Substitutions in an antibody Fv against a VOC domain-containing protein

The target, a VOC domain-containing protein: MSPVYTYDHIHLRTKHPQAMIEYFQKMFDATPVSFVQSDGKPRVDLDLNGLTIFVAEVPSDAPLSTAPPEPYIGLDHLGLRVDDVDAATAELKRRGAHVVVEPKTIRPGVRIAFIQGPDNVRIELLERSVIEVSEEAGR

The starting Fv: VH: EVKLEESGGGLVQPGGSMKLSCVASGFDVKNSFVNWVRQSPEKGLDWVAEIFYLVDKDVTHYAESVKGRFTISRDDSKNSVYLQMNNLRPEDTGIYYCTPGPFYFKYWGQGTLVTVSA VL: DVVMTQTPLSLPVSLGDQASISCRSSQSLVSSNGNKRLHWFLQKPGQSPKLLIYKASNRASGVPERFSGSGSGTDFTLKISRVEAEDLGVYFCSQSSPVSVTFGGGTKLEIK

Backbone model:
């Protein structure tokens, strides 16, 4: 019997979990989810309309690699679907978000923008729309 | 334990200037939203400003009644937040509190009294 | 700006009574993700404000079970099931948008 895989979560590591949680609450209206881990420590993760984001604290004195400068090989960004990228980007700017790629069409029916989050977390906003294909008579 | 200690209030004439300080402990101001909220008998509680550090700059928001006159700022080395108040008016009179967090202010200091009177 | 209206302005009670305080906003406080951006504070005489309820219905740490919050949209309520002397003071609601905060005018809970 072949296994079935479904999406479960994305895992962020940060020295500042409270700041990361508050960022997603402020910018994207994410819902914090509190629970107690198996070792008895409290934890707060995020729910963004079914997207689970784990926010794991790393010790401030841990030897850590900095996030590589873009572009890099591996996971590059978190993609968020939105109905209207232009309106969403304007609202994020009003909230104080750092927009690094302004809204643009990358192909018919697909518009994107990029937001720089804390700890070099890269966030893509993506709008997908239906493109009606026109047919000329007699073709 | 989260604590906030406001200072710098006092008596000032209309049109004058004053700088308030808030020293935080139990959290780093660099990693938090920090707010000024004021209280007067006439207007009750009145949010003034917020500051949050994001990536490479401070993000600030101000109540409409103070825009252009007040400036919120941060000094991470002293774990402190400041409120520079210029062109003060009698309606700016009140107790000024510093409080962390977005949205629902869980921790409050004792406040510092600002009196704007001729 | 969002206008917050609290009623009543003064609420005289006897100890042990139930108390109910209303907060109404000029626009919905429910975000597209269902988060309710309405919070309640108590200020006892001579003290700084203290958070009681956040996100309409969540009690802050150390807040007794006799306090409960409810509501959605533009209408919200704080209830105290049995008022105790330590509950006396001024209650404020607040709304929190991503870029501003607005408080209600307050409700003074006092002994008859």
């Amino acid at each position: 019997m072949s296994p079935v895989y479904t999406y479960d979560h994305i895992h962020l590591r940060t020295k500042h979990p409270q700041a990361m949680i508050e960022y997603f609450q402020k910018m994207f209206d994410a819902t914090p989810v509190s629970f107690v881990q198996s070792d008895g420590k409290p934890r707060v993760d995020l729910d963004l309309n079914g997207l689970t984001i784990f926010v794991a604290e790393v010790p401030s004195d841990a030897p850590l690699s900095t996030a590589p400068p873009e572009p890099y090989i591996g996971l590059d960004h978190l993609g968020l679907r939105v109905d209207d990228v232009d309106a969403a980007t304007a609202e994020l700017k009003r909230r104080g978000a750092h927009v690094v790629v302004e809204p643009k069409t990358i192909r018919p029916g697909v518009r994107i923008a990029f937001i720089q989050g804390p700890d070099n977390v890269r966030i893509e906003l993506l709008e997908r729309s239906v493109i009606e294909v026109s047919e000329e008579a007699g073709r | 334990e989260v604590k906030l200690e406001e200072s710098g209030g006092g008596l000032v004439q209309p049109g004058g200037s004053m700088k308030l300080s808030c020293v935080a402990s139990g959290f780093d101001v660099k990693n938090s939203f920090v707010n000024w909220v004021r209280q007067s008998p006439e207007k009750g509680l009145d949010w003034v400003a917020e500051i949050f550090y994001l990536v490479d700059k401070d993000v600030t928001h101000y109540a409409e009644s103070v825009k252009g006159r007040f400036t919120i700022s941060r000094d991470d080395s002293k774990n402190s937040v400041y409120l520079q108040m210029n062109n003060l008016r009698p309606e700016d009179t009140g107790i000024y509190y510093c409080t962390p967090g977005p949205f629902y202010f869980k921790y409050w200091g004792q406040g510092t009294l600002v009196t704007v009177s001729a | 700006d969002v206008v917050m209206t609290q009623t009543p302005l003064s609420l005289p009670v006897s100890l042990g009574d139930q108390a109910s305080i209303s907060c109404r906003s000029s626009q919905s406080l429910v975000s597209s993700n269902g988060n309710k951006r309405l919070h309640w504070f108590l200020q006892k005489p001579g003290q700084s404000p203290k958070l009681l309820i956040y996100k309409a219905s969540n009690r802050a740490s150390g807040v007794p079970e006799r306090f409960s919050g409810s509501g959605s949209g533009t209408d919200f309520t704080l209830k105290i099931s049995r008022v105790e002397a330590e509950d006396l003071g001024v209650y404020f609601c607040s709304q929190s948008s991503p870029v501003s905060v607005t408080f209600g005018g307050g409700t003074k809970l006092e002994i008859k």

HC and LC mark the antibody's heavy and light chain residues, and unprefixed residues belong to the target. Numbering is sequential along each chain. All structures and binding effects here are computed rather than measured, so they may be mistaken.

The site includes helical E22, Y23, Q25 and K26, the adjoining loop at D29, and a stretch from R94 to H98. At the start, HC E50 forms a salt bridge with K26, and LC R37 forms one with D29. The heavy chain loops cover the helix, while CDR-L3 rests against R94 and R95. Each trial modifies the baseline, the best design so far.

1. HC F33→K is predicted to diminish binding sharply. The CDR-H1 phenylalanine lies against E22 and K26, whereas the lysine variant cannot be placed reliably on the target. Lysine might pair with E22, but it probably sacrifices ring packing and brings positive charge close to K26. The baseline stands.

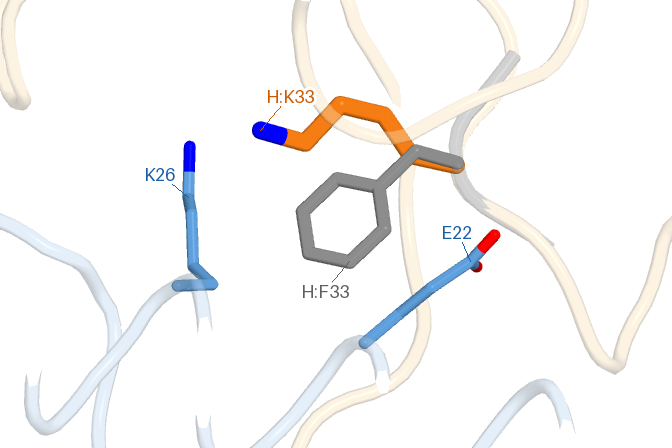
HC F33→K is overlaid on the earlier pose, with the old side chain gray, the new one orange, and target E22 and K26 blue. Each close-up shows one of several predicted models, with close polar atoms joined by dashes; some don't hold up in repeat predictions, and the text doesn't count them.

2. HC V55→S, LC R37→H and LC P98→W together leave predicted binding about level. Serine only grazes Q116, where valine packed, and histidine replaces the D29 salt bridge with a hydrogen bond. Tryptophan keeps proline's contacts with K26 and R95 and adds packing against D29. Gains and losses may cancel, and none of the substitutions is kept.

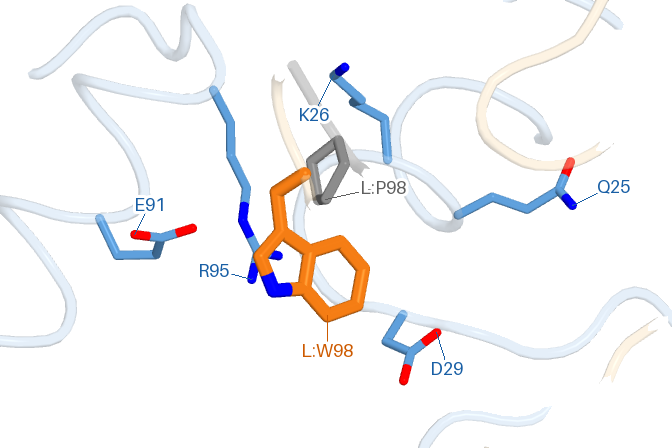
LC P98→W is shown with target Q25, K26, D29, E91 and R95.

3. LC S31→D comes out far ahead in the prediction. The CDR-L1 serine hardly reaches D29, while aspartate packs against it despite their shared negative charge. Neighboring LC S32 gains backbone and side-chain hydrogen bonds to D29, and HC V55 picks up H98, although LC N33 loses its bond to the F28 backbone. A better seated loop may outweigh the repulsion. This becomes the baseline.

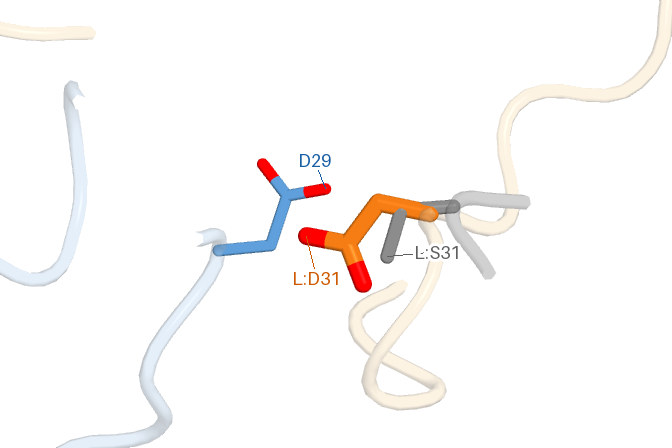
LC S31→D is shown beside target D29.

4. With HC P102→D, the Fv is a much poorer predicted binder and the substitution is dropped. The CDR-H3 proline rests on E22, but no dependable pose emerges with aspartate. Repulsion from E22 is a plausible cause, as is losing proline's restraint on the loop.

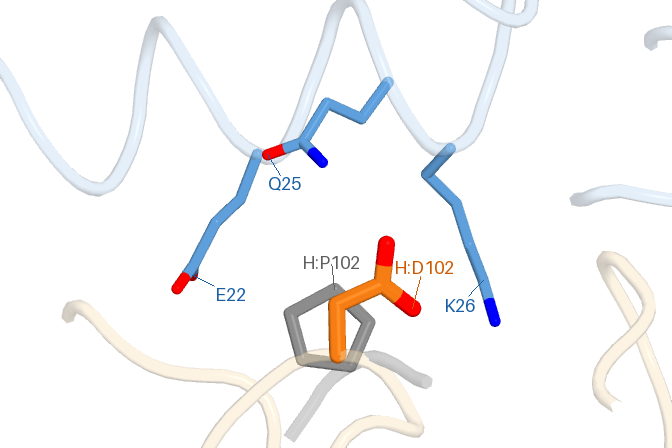
HC P102→D is overlaid on the earlier pose near target E22, Q25 and K26.

5. HC F33→Y, LC D31→G and LC S32→T come out far behind in the prediction. Tyrosine preserves the packing on E22 and K26. Glycine and threonine, however, lose their predecessors' hold on D29, and LC N33 loses hydrogen bonds to D47 and N49. This suggests a loosened CDR-L1, though no substitution is isolated. The baseline is unchanged.

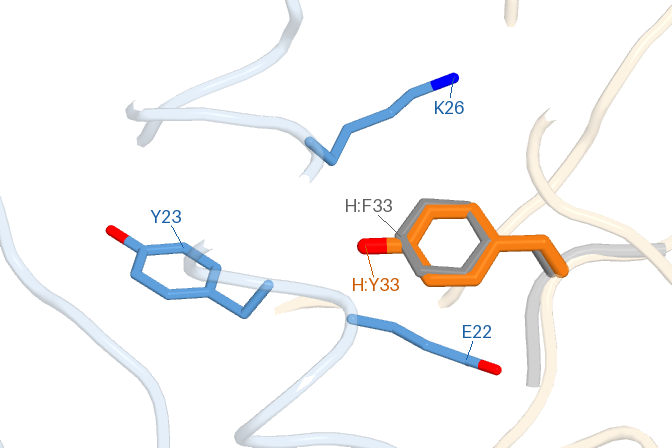
HC F33→Y is shown with target E22, Y23 and K26.

6. HC E50→Q is predicted to diminish binding greatly. Glutamate forms the salt bridge to K26, and the variant has no trustworthy pose. Because glutamine is similar in size but neutral, the charge itself probably matters. Glutamate stays.

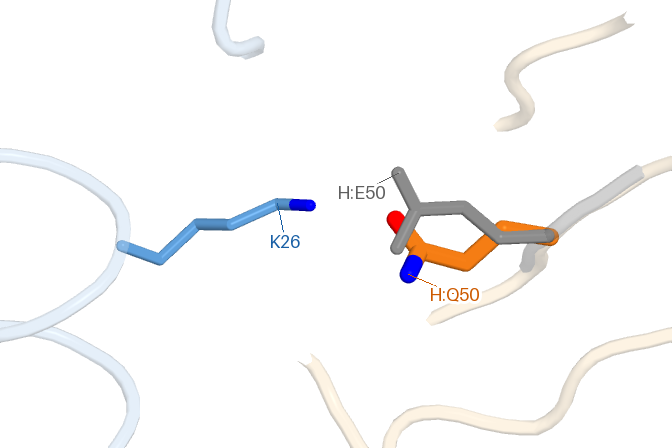
HC E50→Q is overlaid on the earlier pose beside target K26.

7. Combining LC R37→N, LC P98→L and LC V99→H gives a far poorer predicted binder. The original residues supply the D29 salt bridge, a backbone hydrogen bond to K26 and packing on R94 and R95. The variant's placement is too uncertain to show what survives. Lost charge or crowding in CDR-L3 could be responsible, and all three substitutions are discarded.

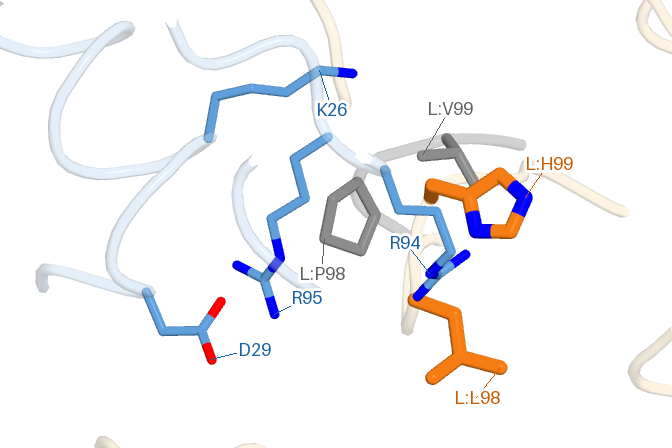
LC P98→L and LC V99→H are overlaid on the earlier pose with target K26, D29, R94 and R95.

8. HC F103→M comes out behind in the prediction. Phenylalanine spans Q25 and K26, while methionine reaches only Q25, and HC V55 loses its packing on H98. A flat ring seems to cover this helix surface better than a flexible chain, and the baseline keeps it.

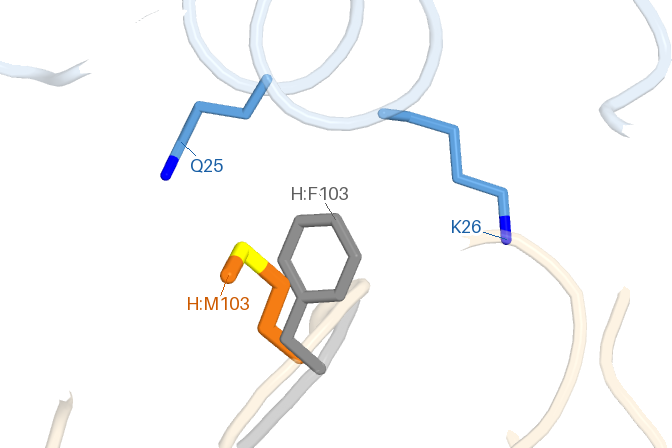
HC F103→M is shown with target Q25 and K26.

9. HC K57→R and HC P102→L are predicted to boost binding. Lysine has no lasting target contact, whereas arginine brushes G96, A97 and H98. Leucine extends proline's E22 packing to Q25 and K26, while HC F103 gives up K26 and HC L54 gains P118. Leucine may suit the aliphatic stems of these polar helix residues, but its share cannot be separated from arginine's. Both enter the baseline.

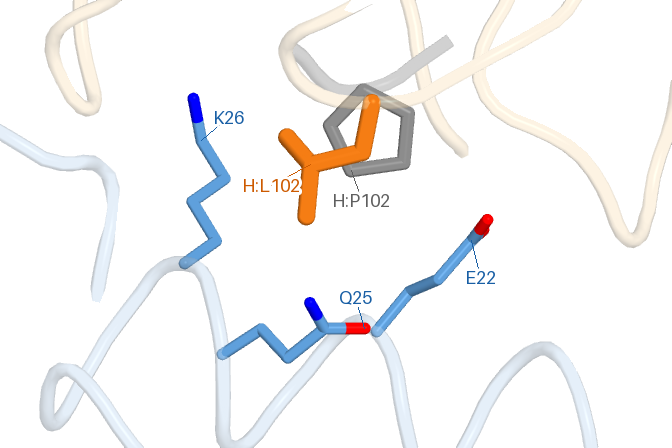
HC P102→L is shown with target E22, Q25 and K26.

10. HC K30→G, HC N31→Y and HC L54→V make a better predicted binder, which becomes the baseline. HC position 30 has no steady contact either way. Tyrosine, like asparagine, hydrogen bonds to H16 and packs against it, and valine keeps Y23 but loses P118. Elsewhere, HC H61 gains a hydrogen bond to K26, and LC N33 settles against L48 and N49. The substituted residues' own contacts do not explain the gain, which may be indirect.

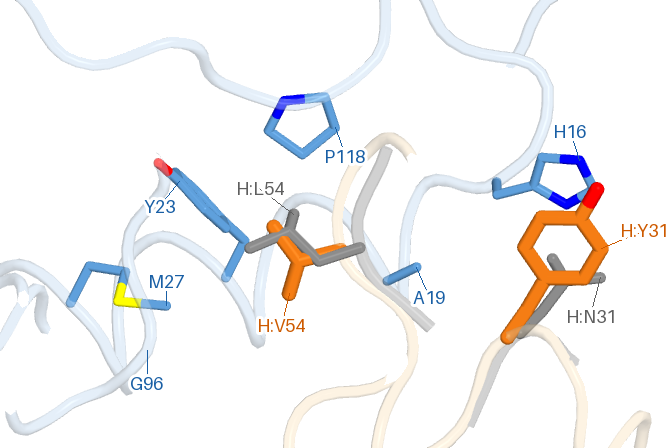
HC L54→V and HC N31→Y are shown with target residues including H16, Y23 and P118.

11. The prediction puts HC F52→Q with LC D31→N far behind. Phenylalanine packs against K26 and M27, while glutamine merely skims A19 and E22. Asparagine scarcely meets D29, and hydrogen bonds from LC S32 to D29 and LC N33 to T31 disappear. Either the lost hydrophobic packing or the disturbed loop could account for this, and neither substitution is retained.

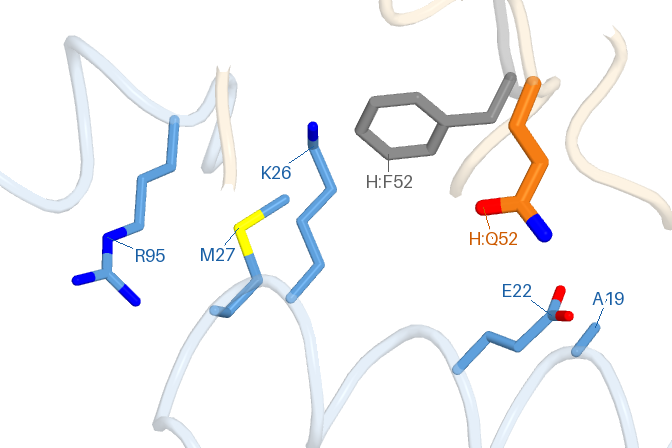
HC F52→Q is shown with target A19, E22, K26, M27 and R95.

12. HC V55→I, HC R57→K and LC S32→Y are predicted to diminish binding. Isoleucine adds H98 and G117 to valine's Q116 contact, but lysine loses the H98 packing that arginine now makes. Tyrosine forfeits serine's hydrogen bonds to D29, perhaps through its bulk. HC V54 also leaves Y23, and LC N33 loses a bond to N49. The extra packing apparently cannot compensate, so the baseline holds.

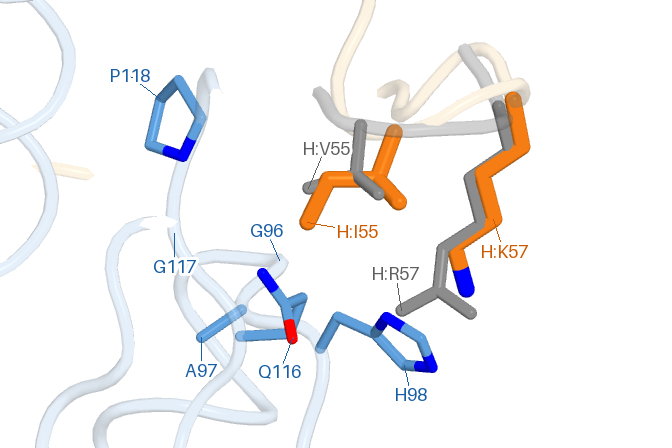
HC V55→I and HC R57→K are shown with target residues including H98, Q116 and G117.

13. With HC E50→Q, LC D31→A and LC N35→R, the design is a much poorer predicted binder and is set aside. Glutamine offers K26 a hydrogen bond in place of the salt bridge, and HC H61 loses its bond to that lysine. Alanine leaves D29, while arginine trades asparagine's bonds to T31 and the D29 backbone for glancing contact with Q25 and P32. Both disrupted polar networks probably contribute.

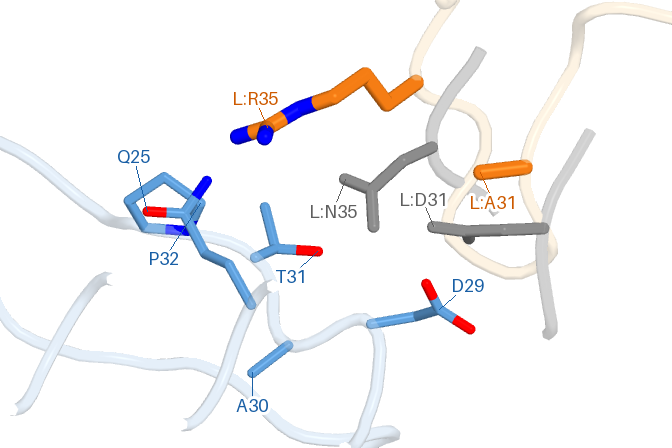
LC N35→R and LC D31→A are shown with target Q25, D29, A30, T31 and P32.

14. HC E50→H and HC F103→N come out behind in the prediction. Histidine reduces the K26 salt bridge to a hydrogen bond, and asparagine retains little of the ring's contact with Q25. New packing by HC F52 on A19 and Y23, and by LC P98 on K26, may cushion the loss. The baseline remains.

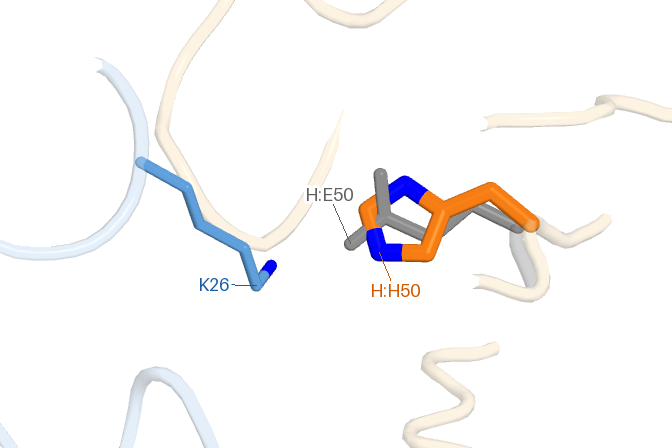
HC E50→H is shown beside target K26.

The best design is that of trial 10, a far better predicted binder than the start. It carries HC K30→G, HC N31→Y, HC L54→V, HC K57→R, HC P102→L and LC S31→D.

Its sequence: VH: EVKLEESGGGLVQPGGSMKLSCVASGFDVGYSFVNWVRQSPEKGLDWVAEIFYVVDRDVTHYAESVKGRFTISRDDSKNSVYLQMNNLRPEDTGIYYCTPGLFYFKYWGQGTLVTVSA VL: DVVMTQTPLSLPVSLGDQASISCRSSQSLVDSNGNKRLHWFLQKPGQSPKLLIYKASNRASGVPERFSGSGSGTDFTLKISRVEAEDLGVYFCSQSSPVSVTFGGGTKLEIK

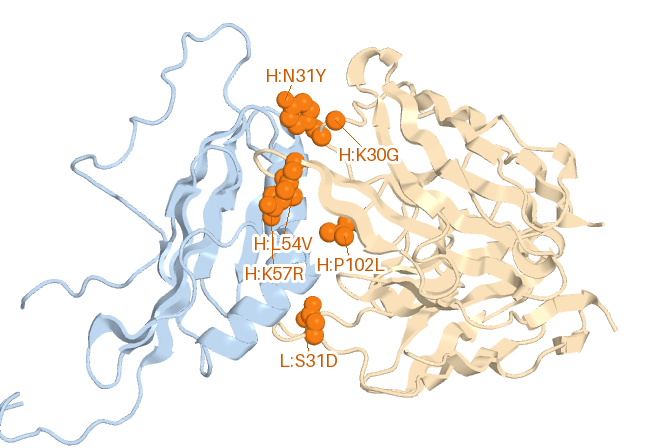
The final complex shows the target in pale blue and the Fv in pale orange, with side chains that differ from the start as orange spheres.

The predictions favor a binder that meets K26 with a negative charge at HC 50 and covers its helix with hydrophobic side chains: aromatic rings at HC 33, 52 and 103, and leucine at HC 102. Around D29, they favor aspartate at LC 31, with small hydrogen-bonding partners at LC S32, LC N33 and LC N35. LC R37 pairs with D29, compact LC P98 and LC V99 lie against R95, and HC Y31 and HC R57 reach H16 and H98, although these positions are tested only in combinations.

The predictions disfavor neutralizing HC 50, placing lysine at HC 33 or aspartate at HC 102, and disrupting the CDR-L1 hydrogen bonds. Nearby like charges need not rule out a substitution, as LC D31 suggests, when the surrounding loop gains contacts.